# Fitting a helical minibinder to a cadmium efflux accessory protein

The chemical problem at this site is how to cover a largely hydrophobic, mostly helical surface while accommodating the charged side chains and exposed backbone around it. The target is a cadmium efflux system accessory protein from Actinomycetota, possibly a single domain of it.

Target sequence: MRKQTDPPVCEVDCVHADKVDELRPVVGGLNGVGEAVANLADDTRFKVLYALSQSELCVCDVAAVVGATTAATSYHLRLLYRTGLVDCRRDGRLVYYRLAEDKMRPVLEAIKSYVLATQVP

Starting minibinder, 66 residues: SNREHKRELIEVVEETGEEYGEEESAEELKQMIREAPDTPEAVFLLAIAVLVFMILARRRARARAQ

This is the structural model for those sequences.
Amino acid sequence: MRKQTDPPVCEVDCVHADKVDELRPVVGGLNGVGEAVANLADDTRFKVLYALSQSELCVCDVAAVVGATTAATSYHLRLLYRTGLVDCRRDGRLVYYRLAEDKMRPVLEAIKSYVLATQVP
Amino acid sequence: SNREHKRELIEVVEETGEEYGEEESAEELKQMIREAPDTPEAVFLLAIAVLVFMILARRRARARAQ
Repeated sequence: MRKQTDPPVCEVDCVHADKVDELRPVVGGLNGVGEAVANLADDTRFKVLYALSQSELCVCDVAAVVGATTAATSYHLRLLYRTGLVDCRRDGRLVYYRLAEDKMRPVLEAIKSYVLATQVP
Repeated sequence: SNREHKRELIEVVEETGEEYGEEESAEELKQMIREAPDTPEAVFLLAIAVLVFMILARRRARARAQ
């Protein structure tokens, strides 16, 4: 018998077929969740996304707002663009980025409100 | 307020469902939002779920369009 500083382990290789068969099609259809969540898993990238929800900005302005290099900012913008979270347009010699869908803004505000509420002053 | 955030999330889900043809999934998510407590923690998790829903709904719609 093991006393658990780790979680217990099964002593047999047993599959409960009825439960597994019921869950497999539901679980097997959950593709893309990791990628969707990963877009939120970087503080700088969320700051970039939030800044663009407030104003259409060029790369240099985004970099200045978030306090990152232009190179790092371009990397984050490219990831957001490839996943469809932001769009861009050319205006003369500059490329401006914006939130792809304005309806995303209230979602970002809900997230920001929680984060600010949990911060220590 | 948390209640206001939930109301806004419901609107976003409805609009997304209509835009991308995900009305059944949208209805289920809206109901979950309505039933969830009005706590900051619940609103945060719901906001994450809504964002994931928007990304996946758009992805599925693009896959259907080829």

The binder lays helix 3 across the target's A36, L40, L85, M104, I111 and Y114, while helix 1 follows the target from E101 to S113. Each mutant is made from the current lead, the best design up to that point. All structures and effects on binding are computed, so they are plausible estimates and none is a measurement.

## M54I

Following M54I, the complex with the target is predicted to be about equally stable. The methionine, on binder helix 3, rests against target K103 and M104, whereas the shorter isoleucine only grazes M104. That packing seems dispensable here, and the starting design remains the current lead.

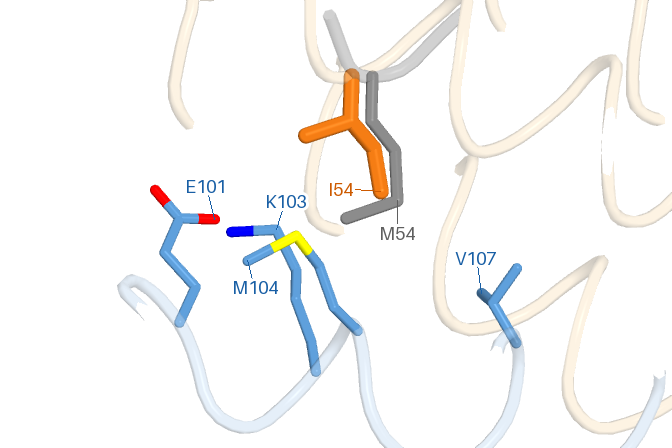
M54I near target E101, K103, M104 and V107, with the old side chain in gray, the new one in orange and target residues in blue. The close-ups each come from a single predicted structure, whose polar contacts are dashed; the description keeps to bonds found in a majority of the models.

## F44P and R58L

As a result of F44P and R58L, much of the predicted affinity is lost. On helix 3, F44 covers target I111 and Y114, and R58 hydrogen-bonds to the backbone of target G84. The mutant cannot be placed reliably. Proline may distort the helix, and a leucine side chain cannot donate that bond, so either could be responsible.

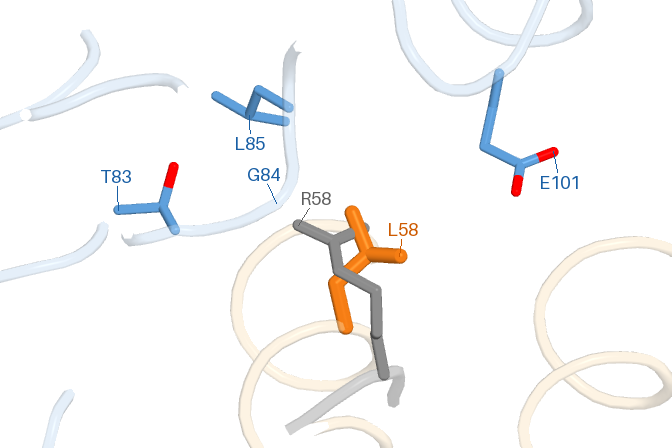
R58L with target T83, G84, L85 and E101.

## E8Y and V52Y

Where E8Y and V52Y are made, the binder's computed affinity slips. Originally E8 on helix 1 touches target P106, and V52 on helix 3 meets target A36. A tyrosine may be too bulky at either spot, but without a trustworthy model of the complex, crowding is only a guess.

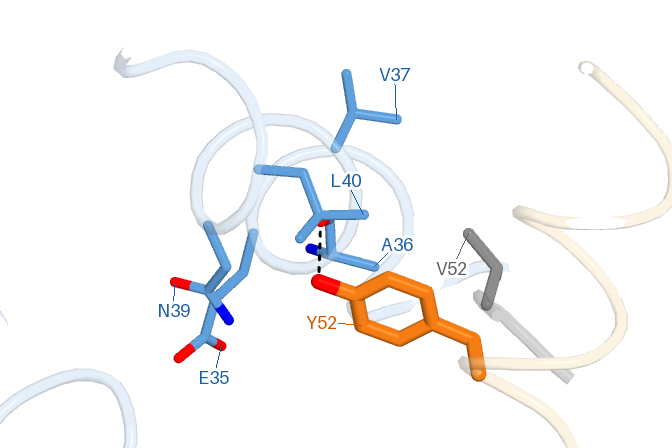
V52Y with target E35, A36, V37, N39 and L40.

## H5R

H5R yields a binder expected to be on par with the current lead. On helix 1, histidine lies against target A110 and S113 and hydrogen-bonds to the serine. Arginine keeps both that bond and the A110 contact, which probably explains the even exchange. The histidine stays.

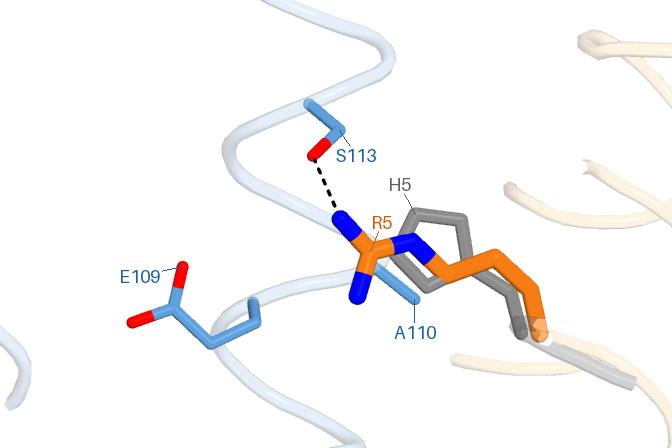
H5R with target E109, A110 and S113.

## A47I and L51A

Against the current lead, A47I with L51A is predicted to make a far poorer binder. These positions are a turn apart on helix 3, with A47 against target I111 and L51 against target L40 and M104. No dependable binding mode emerges. Added bulk at 47 could clash and alanine at 51 could leave a cavity, but the pair does not separate these effects.

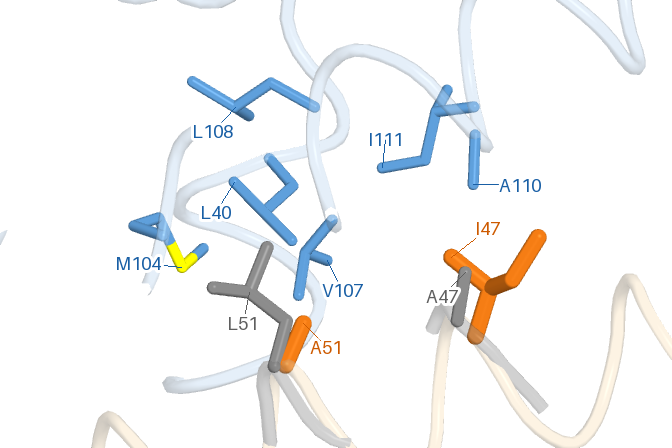
L51A and A47I with target L40, M104, V107, L108, A110 and I111.

## E15W

Following E15W, the modelled complex is about as stable as before. The glutamate on helix 1 only brushes target K103, while tryptophan lies against both E101 and K103. Meanwhile binder E19 loses its salt bridge to K103 and its close approach to the like-charged E101, and binder Y20 loses its hydrogen bond to E101. The gains and losses plausibly cancel, and the mutation is not kept.

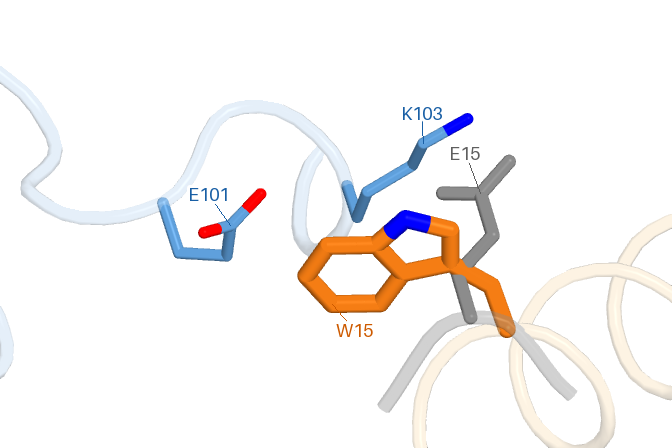
E15W with target E101 and K103.

## E19Y

As a result of E19Y, predicted affinity toward the target falls. E19, on helix 1, pairs with target K103 while sitting near the negative charge of target E101. A neutral tyrosine would remove attraction and repulsion together. Perhaps the attraction matters more, although the mutant's placement is too uncertain to confirm this.

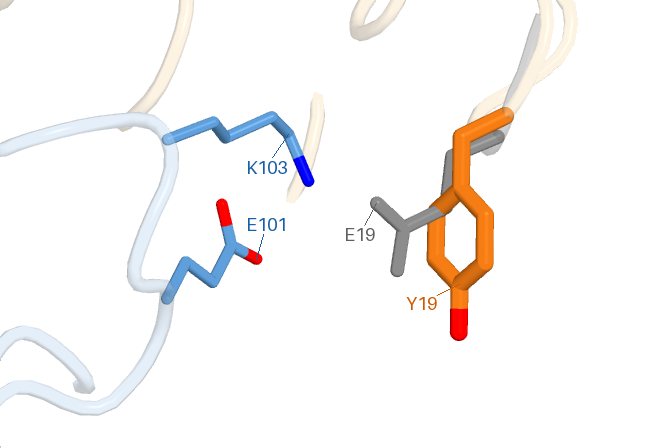
E19Y with target E101 and K103.

## L51F

Where L51F is made, predicted affinity climbs sharply. Leucine in the middle of helix 3 reaches target L40 and M104. Phenylalanine keeps these and extends to target N39, L49, L85, V107 and L108, which suggests that the ring fills a hydrophobic pocket that leucine leaves partly empty.

Along the helix, binder I55 picks up target T83 and binder R59 meets target N31 and G32, though binder I48 loses target I111. This mutant becomes the current lead.

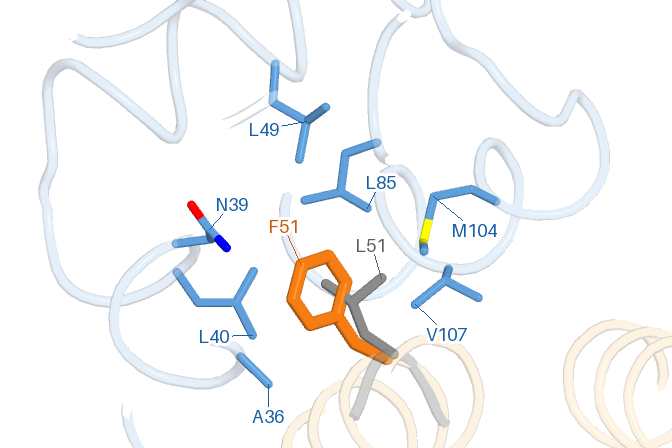
L51F with target A36, N39, L40, L49, L85, M104 and V107.

## T16I and I55Y

T16I and I55Y together give a binder expected to be better than the current lead. On helix 1, threonine scarcely reaches target K103, whereas isoleucine settles against E101 and K103. On helix 3, tyrosine retains the contacts of I55 with target A36, T83 and L85, and adds packing and a hydrogen bond to target E35. A ring tipped with a hydroxyl seems suited to this partly polar border, but this mutant alone cannot assign the credit.

Nearby packing also shifts: binder I48 trades target L40 for I111, and binder V50 meets target V107. Both mutations are carried forward.

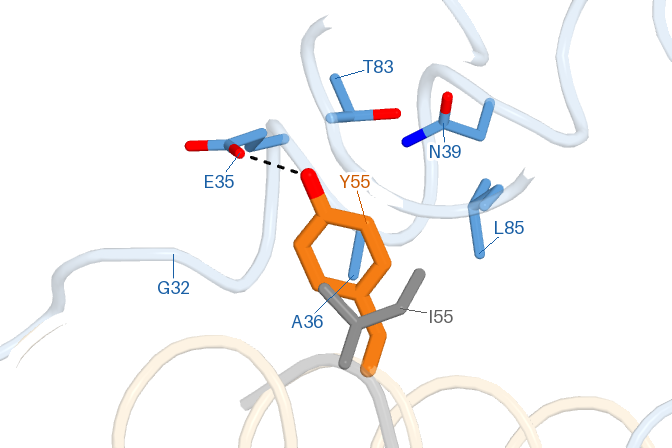
I55Y with target G32, E35, A36, N39, T83 and L85.

## V52M

Against the current lead, V52M is predicted to weaken binding. Valine on helix 3 touches only target A36, while methionine also reaches V33 and V37, so the contacts do not explain the loss. Together with the earlier mutant containing V52Y, it hints that a compact residue suits this position. Valine stays.

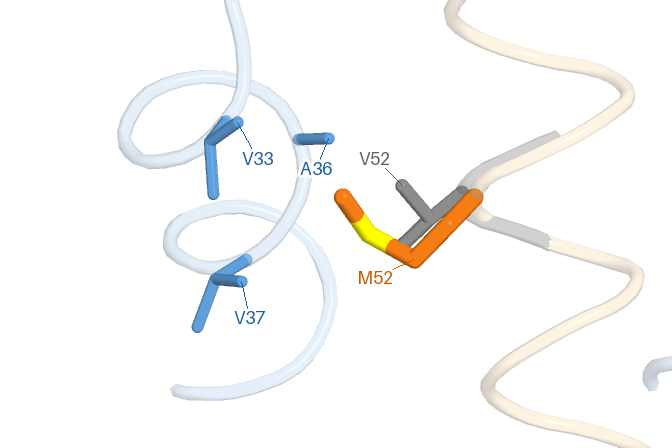
V52M with target V33, A36 and V37.

## Y55I

Following Y55I, the computed complex is far less stable. Isoleucine still touches target A36 and L85 but gives up T83 and the hydrogen bond to E35. Farther along helix 3, R58 loses its salt bridge to target E101, and R62 its bond to the backbone of target T83. Because binder I16 is still present, this reversion isolates the value of the tyrosine, which may also help seat the end of the helix.

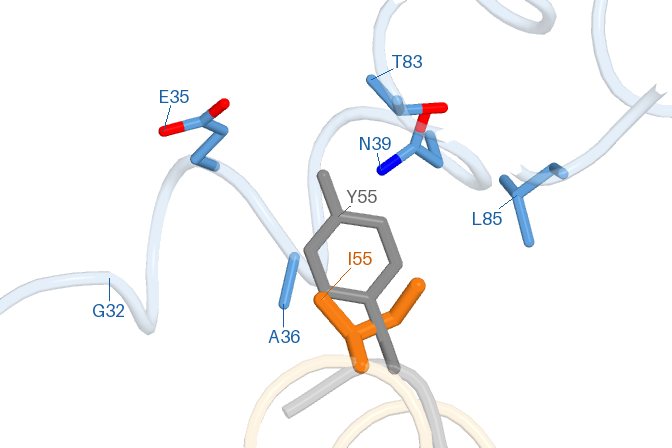
Y55I with target G32, E35, A36, N39, T83 and L85.

## I48A

As a result of I48A, the binder loses predicted affinity. Isoleucine on helix 3 leans on target I111, whereas alanine makes only a glancing contact with target L40. Binder F51 regains a contact with target L49, but this apparently cannot make up for the missing hydrophobic bulk.

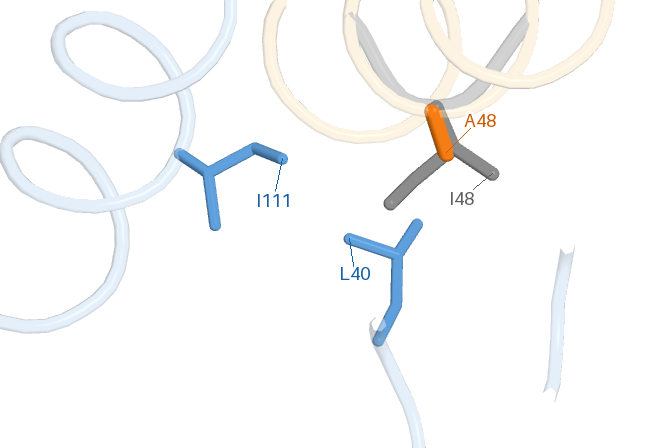
I48A with target L40 and I111.

## R58Y

Where R58Y is made, modelled affinity drops. This arginine on helix 3 donates a hydrogen bond to the backbone of target G84 and forms a salt bridge with target E101. Tyrosine merely rests on G84, and binder R62 also loses its bond to the target's T83 backbone. These loops seem to favor a flexible, positively charged donor.

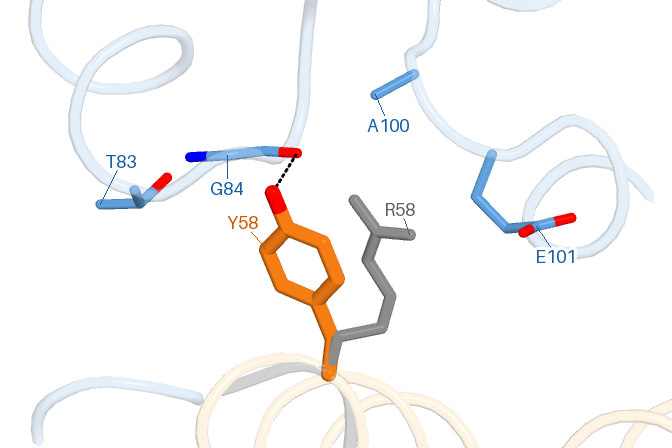
R58Y with target T83, G84, A100 and E101.

## M54I

M54I in this binder is expected to improve on the current lead. Methionine touches target K103 and M104, while isoleucine sits against M104 alone, which it only grazed in the starting design. Elsewhere, binder V12 gains target K103, binder I48 gains target L40, and binder F51 gains target L49.

The same mutation is neutral before I16, F51 and Y55 arrive, so its value depends on the background. Perhaps the shorter branched side chain lets the remodelled helix 3 settle more snugly. This mutant becomes the current lead.

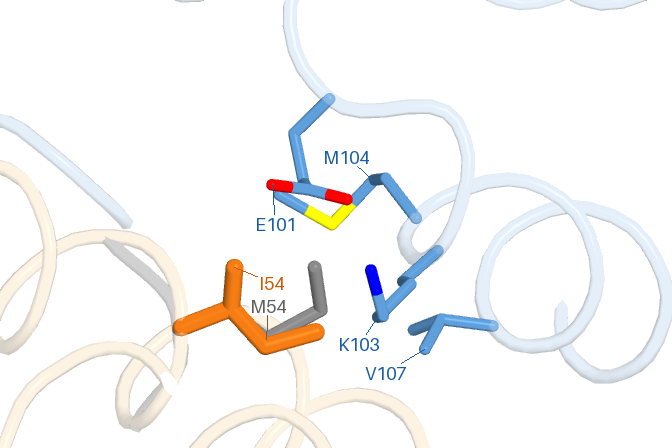
M54I with target E101, K103, M104 and V107.

## I48N and F51L

Against the current lead, I48N with F51L is predicted to leave a much poorer binder. At binder position 48, polar asparagine hardly reaches target L40 and I111, which isoleucine covers. At 51, leucine keeps target L40 and M104 and adds V107, but abandons A36, L49, L85 and L108. Both changes thin the hydrophobic center, and the earlier single mutants suggest that each could contribute.

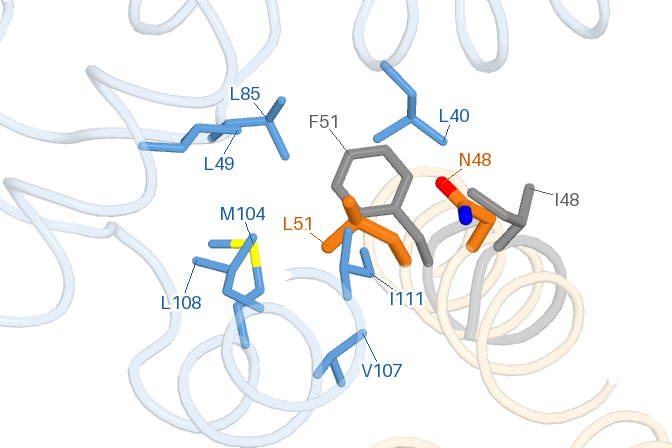
F51L and I48N with target L40, L49, L85, M104, V107, L108 and I111.

## F51L and Y55I

Following F51L and Y55I, the complex is predicted to be much less stable. Leucine again falls short of target L49, L85 and L108, while isoleucine forfeits target E35 and T83. Binder R59 also comes away from target N31 and G32. The result agrees with the single changes at these helix 3 positions, both of which favor the aromatic residue.

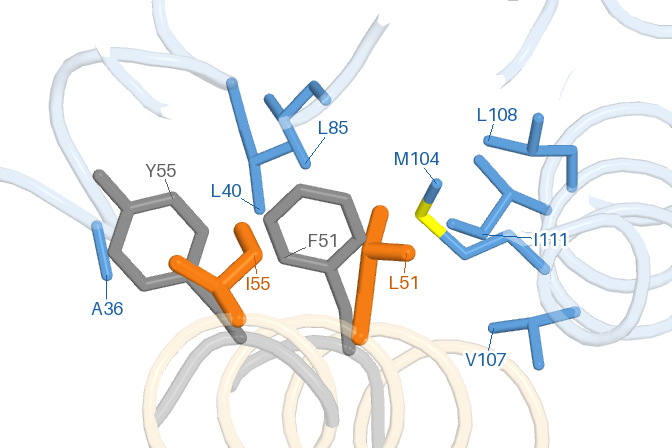
F51L and Y55I with target A36, L40, L85, M104, V107, L108 and I111.

## V50W and I54L

As a result of V50W and I54L, computed affinity falls steeply. In the current lead, these helix 3 residues sit against target V107 and M104, respectively. The mutant has no convincing docked arrangement. Tryptophan may overfill the space that valine occupies, but the altered branching at 54 cannot be excluded as a cause. Neither mutation is kept.

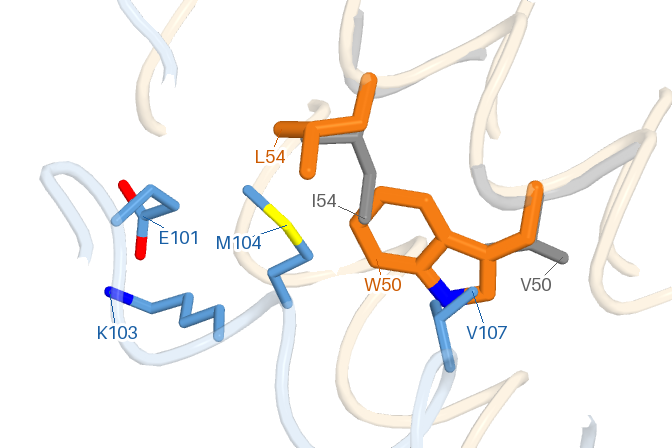
I54L and V50W with target E101, K103, M104 and V107.

## The final design and what the target wants

The best design carries T16I, L51F, M54I and I55Y. It is predicted to bind far better than the starting design, and its interface is modelled with confidence.

Final sequence: SNREHKRELIEVVEEIGEEYGEEESAEELKQMIREAPDTPEAVFLLAIAVFVFIYLARRRARARAQ

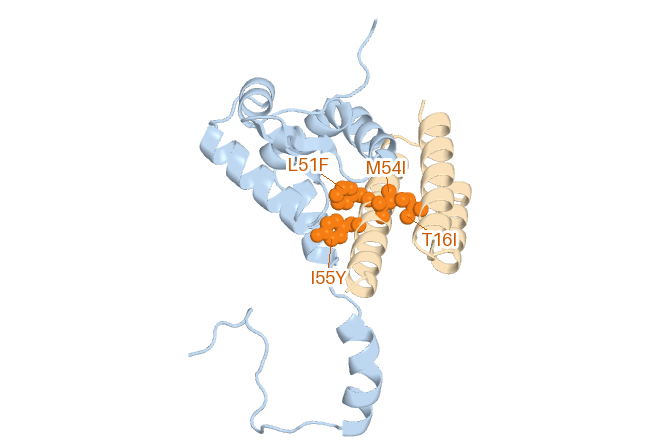
The whole final complex, with the target in pale blue, the binder in pale orange and side chains that differ from the start as orange spheres.

The predictions favor an interface built around aromatic residues on binder helix 3: phenylalanine at 51, reaching among target L40, L49, L85, M104 and L108, and tyrosine at 55, combining hydrophobic packing with a hydrogen bond to target E35. Around them, they favor branched aliphatic side chains, with I48 against target L40 and I111, V52 in preference to methionine and, once the other mutations are present, I54 against target M104. At 58 they favor arginine, which can bond to the target's G84 backbone beside E101.

Binder F44 covers target I111 and Y114, although its contribution is never isolated. On helix 1, the predictions tolerate arginine at 5 and tryptophan at 15 but favor keeping glutamate at 19, opposite target K103. Binder I16 has no demonstrated benefit of its own.

The predictions argue against shrinking binder positions 48, 51 or 55, and against exchanging the charges at 19 or 58 for tyrosine. Proline within helix 3, a polar residue at 48 and extra bulk at 47 or 50 also look unfavorable, though that evidence comes only from paired mutations.